The target is the anti-sigma B factor antagonist from Ideonella.

Target sequence: MSNVTLQGELSIGYAAQQREQLLSAWPSTDADCTLDLSAIEACDSSGVQLLIAAQKSATQRGGHCVITAASDAVRQALSNYGLMSLLDSMDQESAS

Starting minibinder: NSFSKEDKEFVKRLIEKYFGGDPSYSLILNEAKKAKSLKDAIKILEKLANSAFDEETRRGIEKVIEEVKKRA

This is the structural model for those sequences.
Amino acid sequence: MSNVTLQGELSIGYAAQQREQLLSAWPSTDADCTLDLSAIEACDSSGVQLLIAAQKSATQRGGHCVITAASDAVRQALSNYGLMSLLDSMDQESAS
Amino acid sequence: NSFSKEDKEFVKRLIEKYFGGDPSYSLILNEAKKAKSLKDAIKILEKLANSAFDEETRRGIEKVIEEVKKRA
Repeated sequence: MSNVTLQGELSIGYAAQQREQLLSAWPSTDADCTLDLSAIEACDSSGVQLLIAAQKSATQRGGHCVITAASDAVRQALSNYGLMSLLDSMDQESAS
Repeated sequence: NSFSKEDKEFVKRLIEKYFGGDPSYSLILNEAKKAKSLKDAIKILEKLANSAFDEETRRGIEKVIEEVKKRA
């Protein structure tokens, strides 16, 4: 399992850089990834697209991309686009 | 102002056609709703396609753009 922390901005000027960091830290041999987004200071539609792409990549590998923590900026962006369900996996540690 | 109720429904139906059941649907639809005209919707959709990180999403948005251009 790959454990990735992103920081700074998930916005149009930074999303490609953040994508590259995610891909470097998450080798294709791992089906599962955890994402800590608690340090993200800003998120826009480009950032949300990255999160969607990460979820799709995990599904293609037969695994899950679990967002373990989300900043207010990330939560607000997901709420604005009706995608708060991407955070549902944050509850996995309380279930067996 | 030139973005009639019929034009909005047309764009919504196109997005639903290509992204129904896709996690990108809500994002694309909510961004496209910000449009003030069919031409404005094209600009918004082009920005979304340029920021897409997977080819399936990019191609789907490009198909929507193509169909909107035919109507506009």

Every structure and every change in binding described here is a prediction, not a measurement.

## Mutant 1

Q: The binder's Asp22 forms a salt bridge with target Lys56, and the backbone of its Leu48 hydrogen-bonds to target Gln49. Is the binder improved by Asp22 to Glu with Leu48 to Asn?

A: It appears not; predicted binding worsens. The mutant cannot be placed reliably on the target, so contacts cannot show which mutation is responsible.

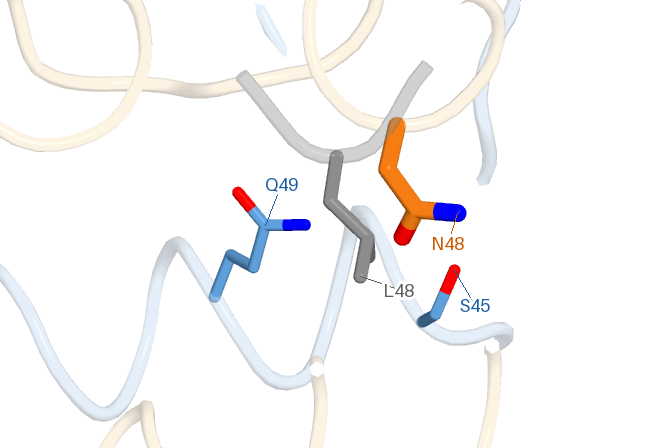
Leu48 to Asn near target Ser45 and Gln49, with the old side chain gray, the new one orange and target residues blue. Dashes in these pictures mark polar contacts in a single prediction; the discussion ignores those that don't recur across predictions.

## Mutant 2

Q: Ser24, in binder helix 2, grazes target Ile52 and Lys56. How does Ser24 to Asn, together with Leu48 to Ala beside target Gln49, affect complex formation?

A: Complex formation is predicted to be disfavoured. Again no dependable binding arrangement emerges, and the two effects cannot be separated.

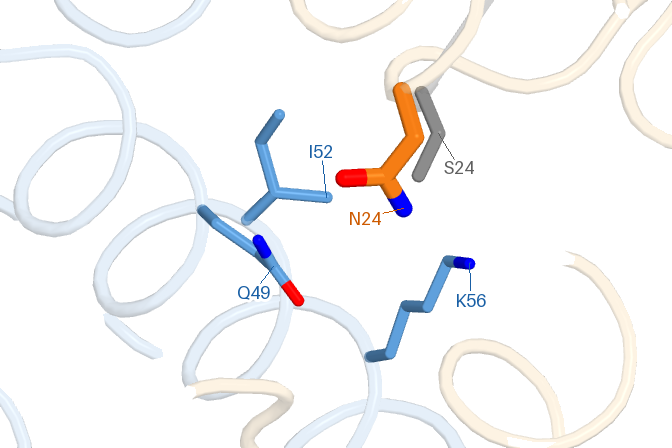
Ser24 to Asn, with target Gln49, Ile52 and Lys56.

## Mutant 3

Q: Does Ser24 to Val alone, at that light contact with target Ile52 and Lys56, strengthen or weaken the complex?

A: Neither, in the prediction. Valine rests against Ile52, but binder Pro23 loses its contact with Lys56, and binder Leu48 its hydrogen bond. Gain and losses may cancel.

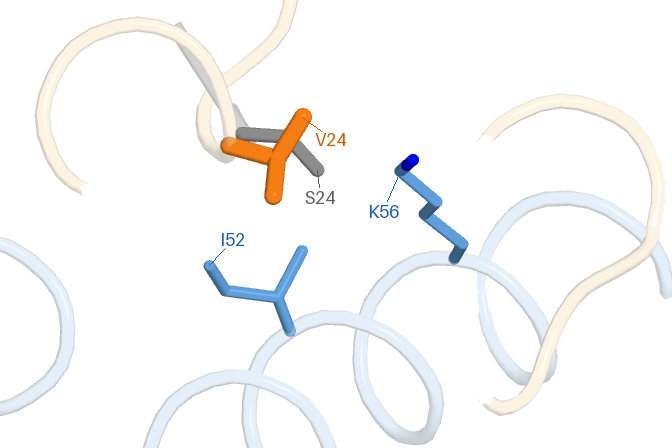
Ser24 to Val, with target Ile52 and Lys56.

## Mutant 4

Q: Glu31, in binder helix 2, lies against target Ser45 and Tyr81 and hydrogen-bonds to the tyrosine. Is the binder improved by Glu31 to Asp?

A: Apparently not; computed binding worsens, and the starting design remains the running best. The mutant's placement is uncertain. Aspartate keeps the charge but is one carbon shorter, so it may not reach Tyr81.

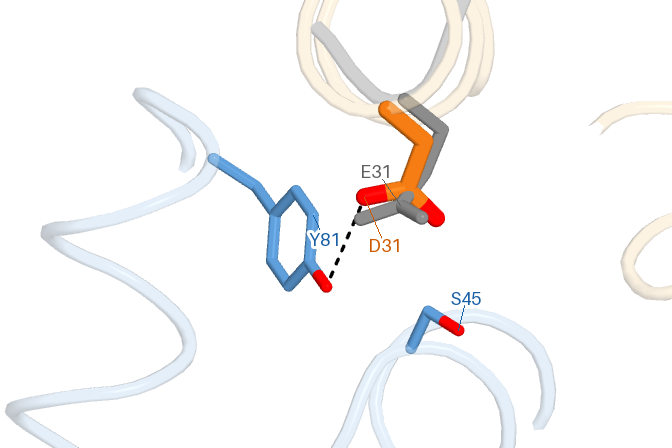
Glu31 to Asp, with target Ser45 and Tyr81.

## Mutant 5

Q: Binder Ser24 skims target Ile52 and Lys56, while Lys47, in binder helix 3, has no lasting target contact. What do Ser24 to Ala and Lys47 to Arg do to complex formation?

A: It is predicted to be favoured, and both mutations enter the running best. Ala24 nestles against Ile52, while Arg47 finds no steady partner. Alanine may supply a nonpolar contact without the crowding of valine, though its contribution is not isolated.

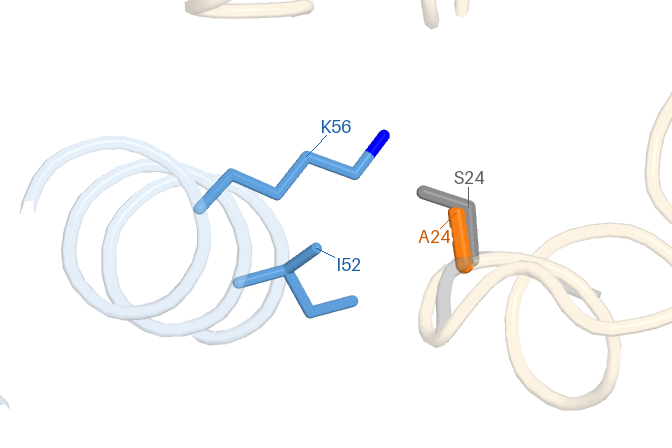
Ser24 to Ala, with target Ile52 and Lys56.

## Mutant 6

Q: Leu48, in binder helix 3, hydrogen-bonds to target Gln49 through its backbone. Does Leu48 to Gln strengthen or weaken the complex?

A: It weakens the modelled complex greatly, leaving no reliable placement. Glutamine has the same backbone, so leucine's hydrophobic side chain probably helps hold the helix in position. That would also fit the earlier mutants carrying asparagine and alanine here.

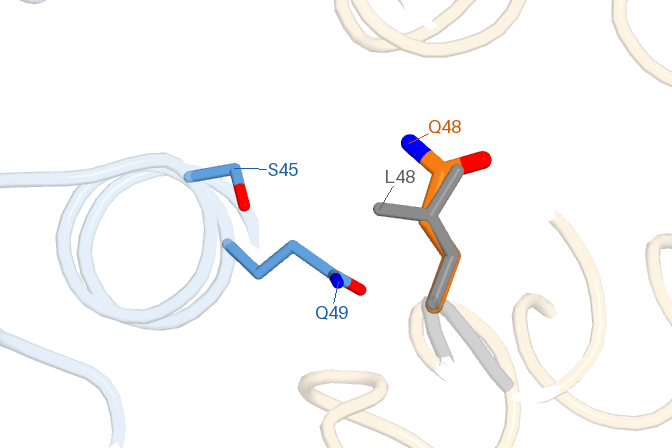
Leu48 to Gln laid onto the earlier design's pose, with target Ser45 and Gln49.

## Mutant 7

Q: Asn30, in binder helix 2, leans on target Tyr81. Is the binder improved by Asn30 to Thr?

A: It appears so; predicted binding improves, and this becomes the running best. Thr30 touches the same tyrosine, so the contacts alone do not explain the gain. Its methyl group may suit the aromatic ring better than an amide does.

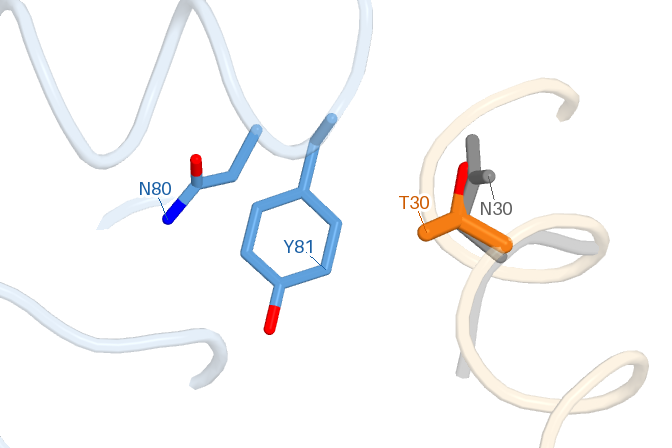
Asn30 to Thr, with target Asn80 and Tyr81.

## Mutant 8

Q: In the running best, Ser51 of helix 3 hydrogen-bonds to target Gln49. What does Ser51 to Thr do to complex formation?

A: It is predicted to leave it essentially unaffected, so serine stays. Threonine keeps the bond and adds a contact with target Ile12, which suggests that the shared hydroxyl matters more than the extra methyl.

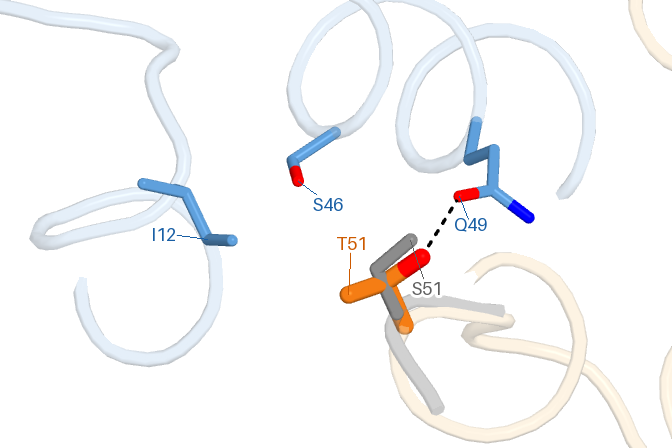
Ser51 to Thr, with target Ile12, Ser46 and Gln49.

## Mutant 9

Q: Neither Asn1, at the binder's tip, nor Ile61, in its helix 4, touches the target consistently. Do Asn1 to Ser and Ile61 to Leu strengthen or weaken the complex?

A: They are predicted to strengthen it, and both are carried forward. Neither new residue makes a steady target contact, so the interface offers no explanation. An effect on the binder's own fold is possible.

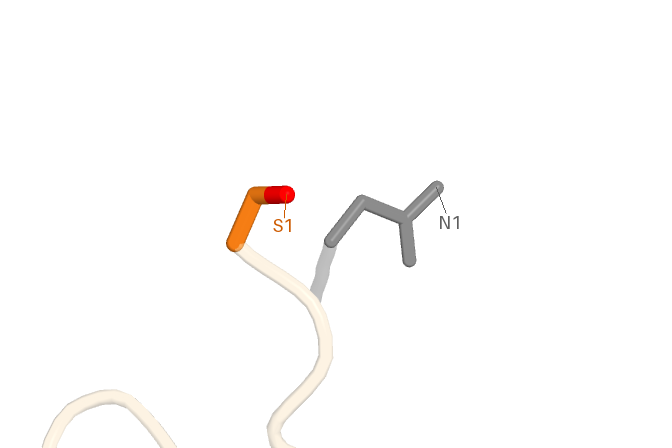
Asn1 to Ser, with no target residue close enough to draw.

## Mutant 10

Q: In a binder loop, Asp22 pairs with target Lys56, and Pro23 sits against target Ile52 and Lys56. Is the binder improved by Asp22 to Tyr with Pro23 to Glu?

A: It appears not; predicted binding worsens sharply. Tyr22 loses hold of the target, and Glu23 only brushes target Ile52 and Leu83. Binder Ala24 also leaves Ile52, although binder Glu31 gains contact with target Ser45. Losing a salt bridge while putting charge beside hydrophobic residues is the likely cost.

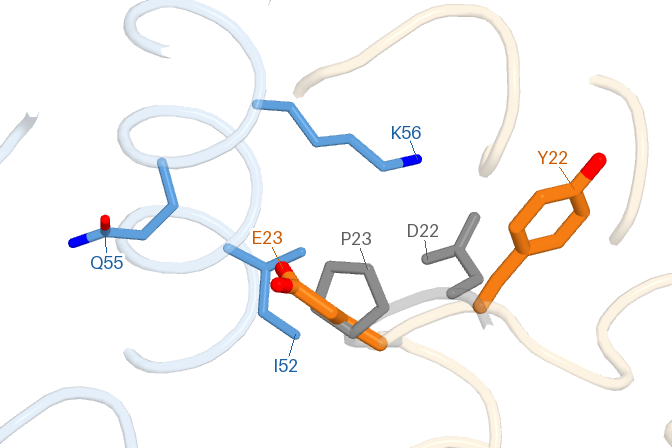
Asp22 to Tyr and Pro23 to Glu, with target Ile52, Gln55 and Lys56.

## Mutant 11

Q: Ser26, in binder helix 2, hydrogen-bonds to the backbone of target Tyr81, and the binder's loop residue Ala52 grazes target Gln49. How do Ser26 to Pro and Ala52 to Pro affect complex formation?

A: It is predicted to be strongly disfavoured. Pro26 meets target Leu83, Pro52 skims target Arg19, and binder Phe53 loses target Ala16. Proline lacks serine's hydroxyl and restricts the backbone, so either mutation could distort the binding surface.

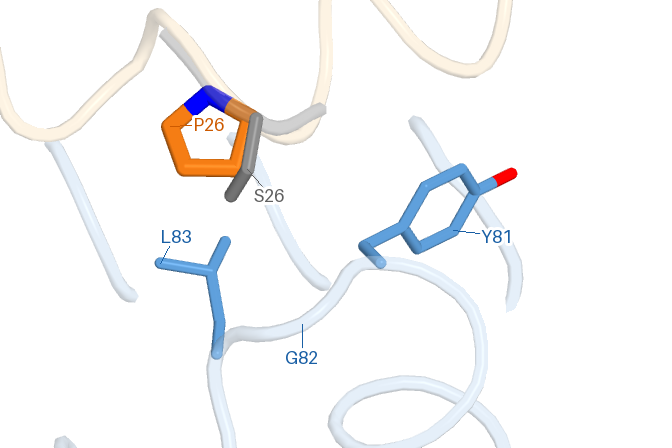
Ser26 to Pro, with target Tyr81, Gly82 and Leu83.

## Mutant 12

Q: Lys70, in binder helix 4, has no regular partner on the target. Does Lys70 to Arg strengthen or weaken the complex?

A: It is expected to do neither, and lysine stays. Arginine finds no lasting partner either, and keeping the same charge outside the interface probably changes little.

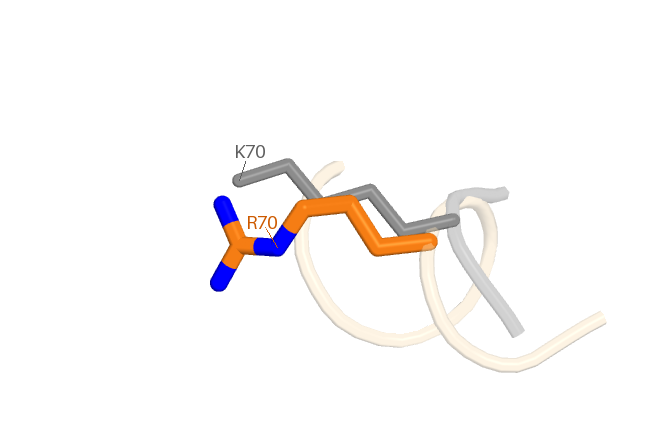
Lys70 to Arg, with no target residue near enough to show.

## Mutant 13

Q: In a binder loop, Phe53 presses against target Ala15, Ala16, Arg19, Gln49 and Leu50. Its neighbour Asp54 touches target Ala53 and Lys56, forming a salt bridge with the latter. Is the binder improved by Phe53 to Ala with Asp54 to Leu?

A: It appears not; computed binding is far worse. The new alanine reaches only Leu50. Leu54 keeps both contacts but not the salt bridge, and binder Thr57 loses its hydrogen bond to Lys56. The missing ring and the missing charge may both contribute.

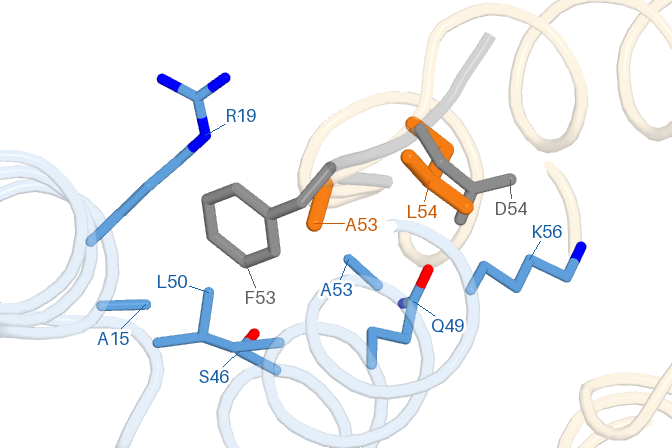
Phe53 to Ala and Asp54 to Leu, with target residues including Ala15, Arg19, Leu50 and Lys56.

## Mutant 14

Q: Lys34, in binder helix 2, brushes target Tyr81, and Glu56, in binder helix 4, forms a salt bridge with target Lys56. What do Lys34 to Arg and Glu56 to Asp do to complex formation?

A: They are predicted to leave it about the same, and neither is kept. Arg34 makes no steady target contact, and Asp56 scarcely reaches the lysine. This salt bridge may be dispensable because binder Asp22 and Asp54 already pair with that charge.

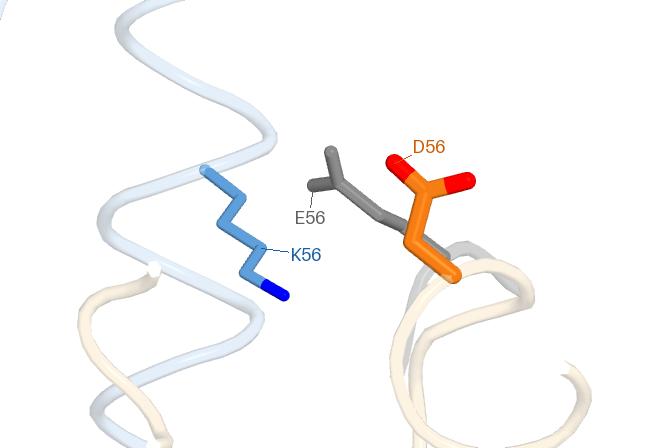
Glu56 to Asp, with target Lys56.

## Mutant 15

Q: The binder's loop residue Pro23 rests on target Ile52 and Lys56. Does Pro23 to Leu strengthen or weaken the complex?

A: It strengthens the predicted complex and joins the running best. Leu23 lies against target Ile52 and Gln55. A flexible, medium-sized hydrophobic side chain probably fits this patch better than proline's compact ring or the charged glutamate tried earlier.

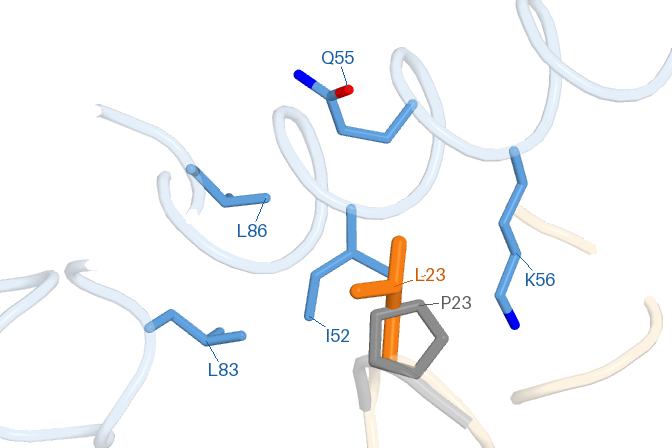
Pro23 to Leu, with target Ile52, Gln55, Lys56, Leu83 and Leu86.

## Mutant 16

Q: Binder Asp22 pairs with target Lys56, and binder Leu23 now touches target Ile52 and Gln55. Is the binder improved by Asp22 to Glu with Leu23 to Phe?

A: It appears not; predicted binding falls steeply. Phe23 reaches target Ile52, Leu83 and Leu86, but Glu22 hardly meets Lys56, and binder Asp54 loses target Ala53. The longer acid may misplace its charge, or the ring may shift the loop. Both mutants with Glu22 fare worse, but neither tests it alone.

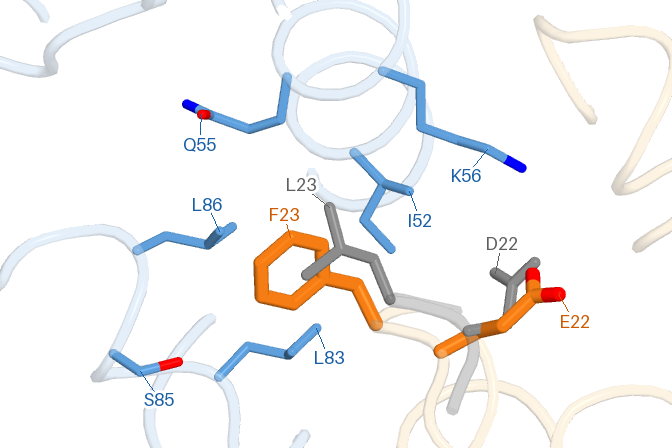
Asp22 to Glu and Leu23 to Phe, with target residues including Ile52, Lys56, Leu83 and Leu86.

## What this target wants

The best design overall is mutant 15: SSFSKEDKEFVKRLIEKYFGGDLAYSLILTEAKKAKSLKDAIKILERLANSAFDEETRRGLEKVIEEVKKRA

It carries Asn1 to Ser, Pro23 to Leu, Ser24 to Ala, Asn30 to Thr, Lys47 to Arg and Ile61 to Leu, and is predicted to bind far better than the starting design.

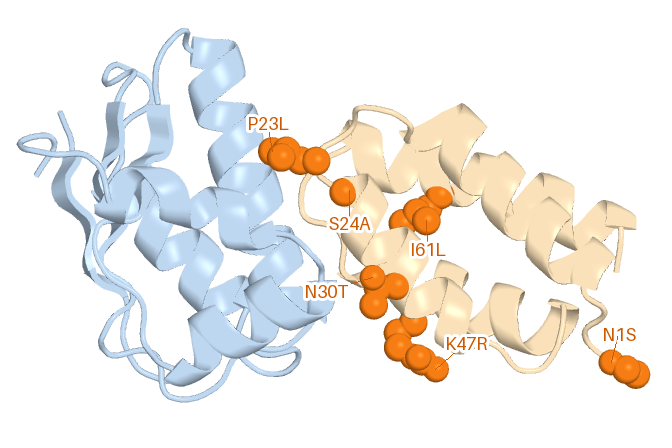
The final complex, with the target pale blue, the binder pale orange and side chains that differ from the start as orange spheres.

The predictions favour modest nonpolar side chains against target Ile52, supplied by binder Leu23 and Ala24. Around target Lys56 they favour acids, with binder Asp22 and Asp54 supported by a hydrogen bond from Thr57; the binder's Glu56 seems less important.

Target Tyr81 is met by binder helix 2: a hydroxyl at position 26 for its backbone, threonine at 30 and a full-length glutamate at 31. Binder Leu27, never varied, spans target Ser45, Val48, Gln49 and Tyr81. Around target Gln49, the favoured binder keeps hydrophobic Leu48, a hydroxyl at 51 and the broad aromatic ring of Phe53.

The clearest changes to avoid in the binder are a polar replacement for Leu48 and a shorter acid at 31. Paired mutations also argue, less directly, against replacing Asp22, putting an acid or an aromatic ring at 23, adding prolines at 26 and 52, and removing Phe53 together with Asp54.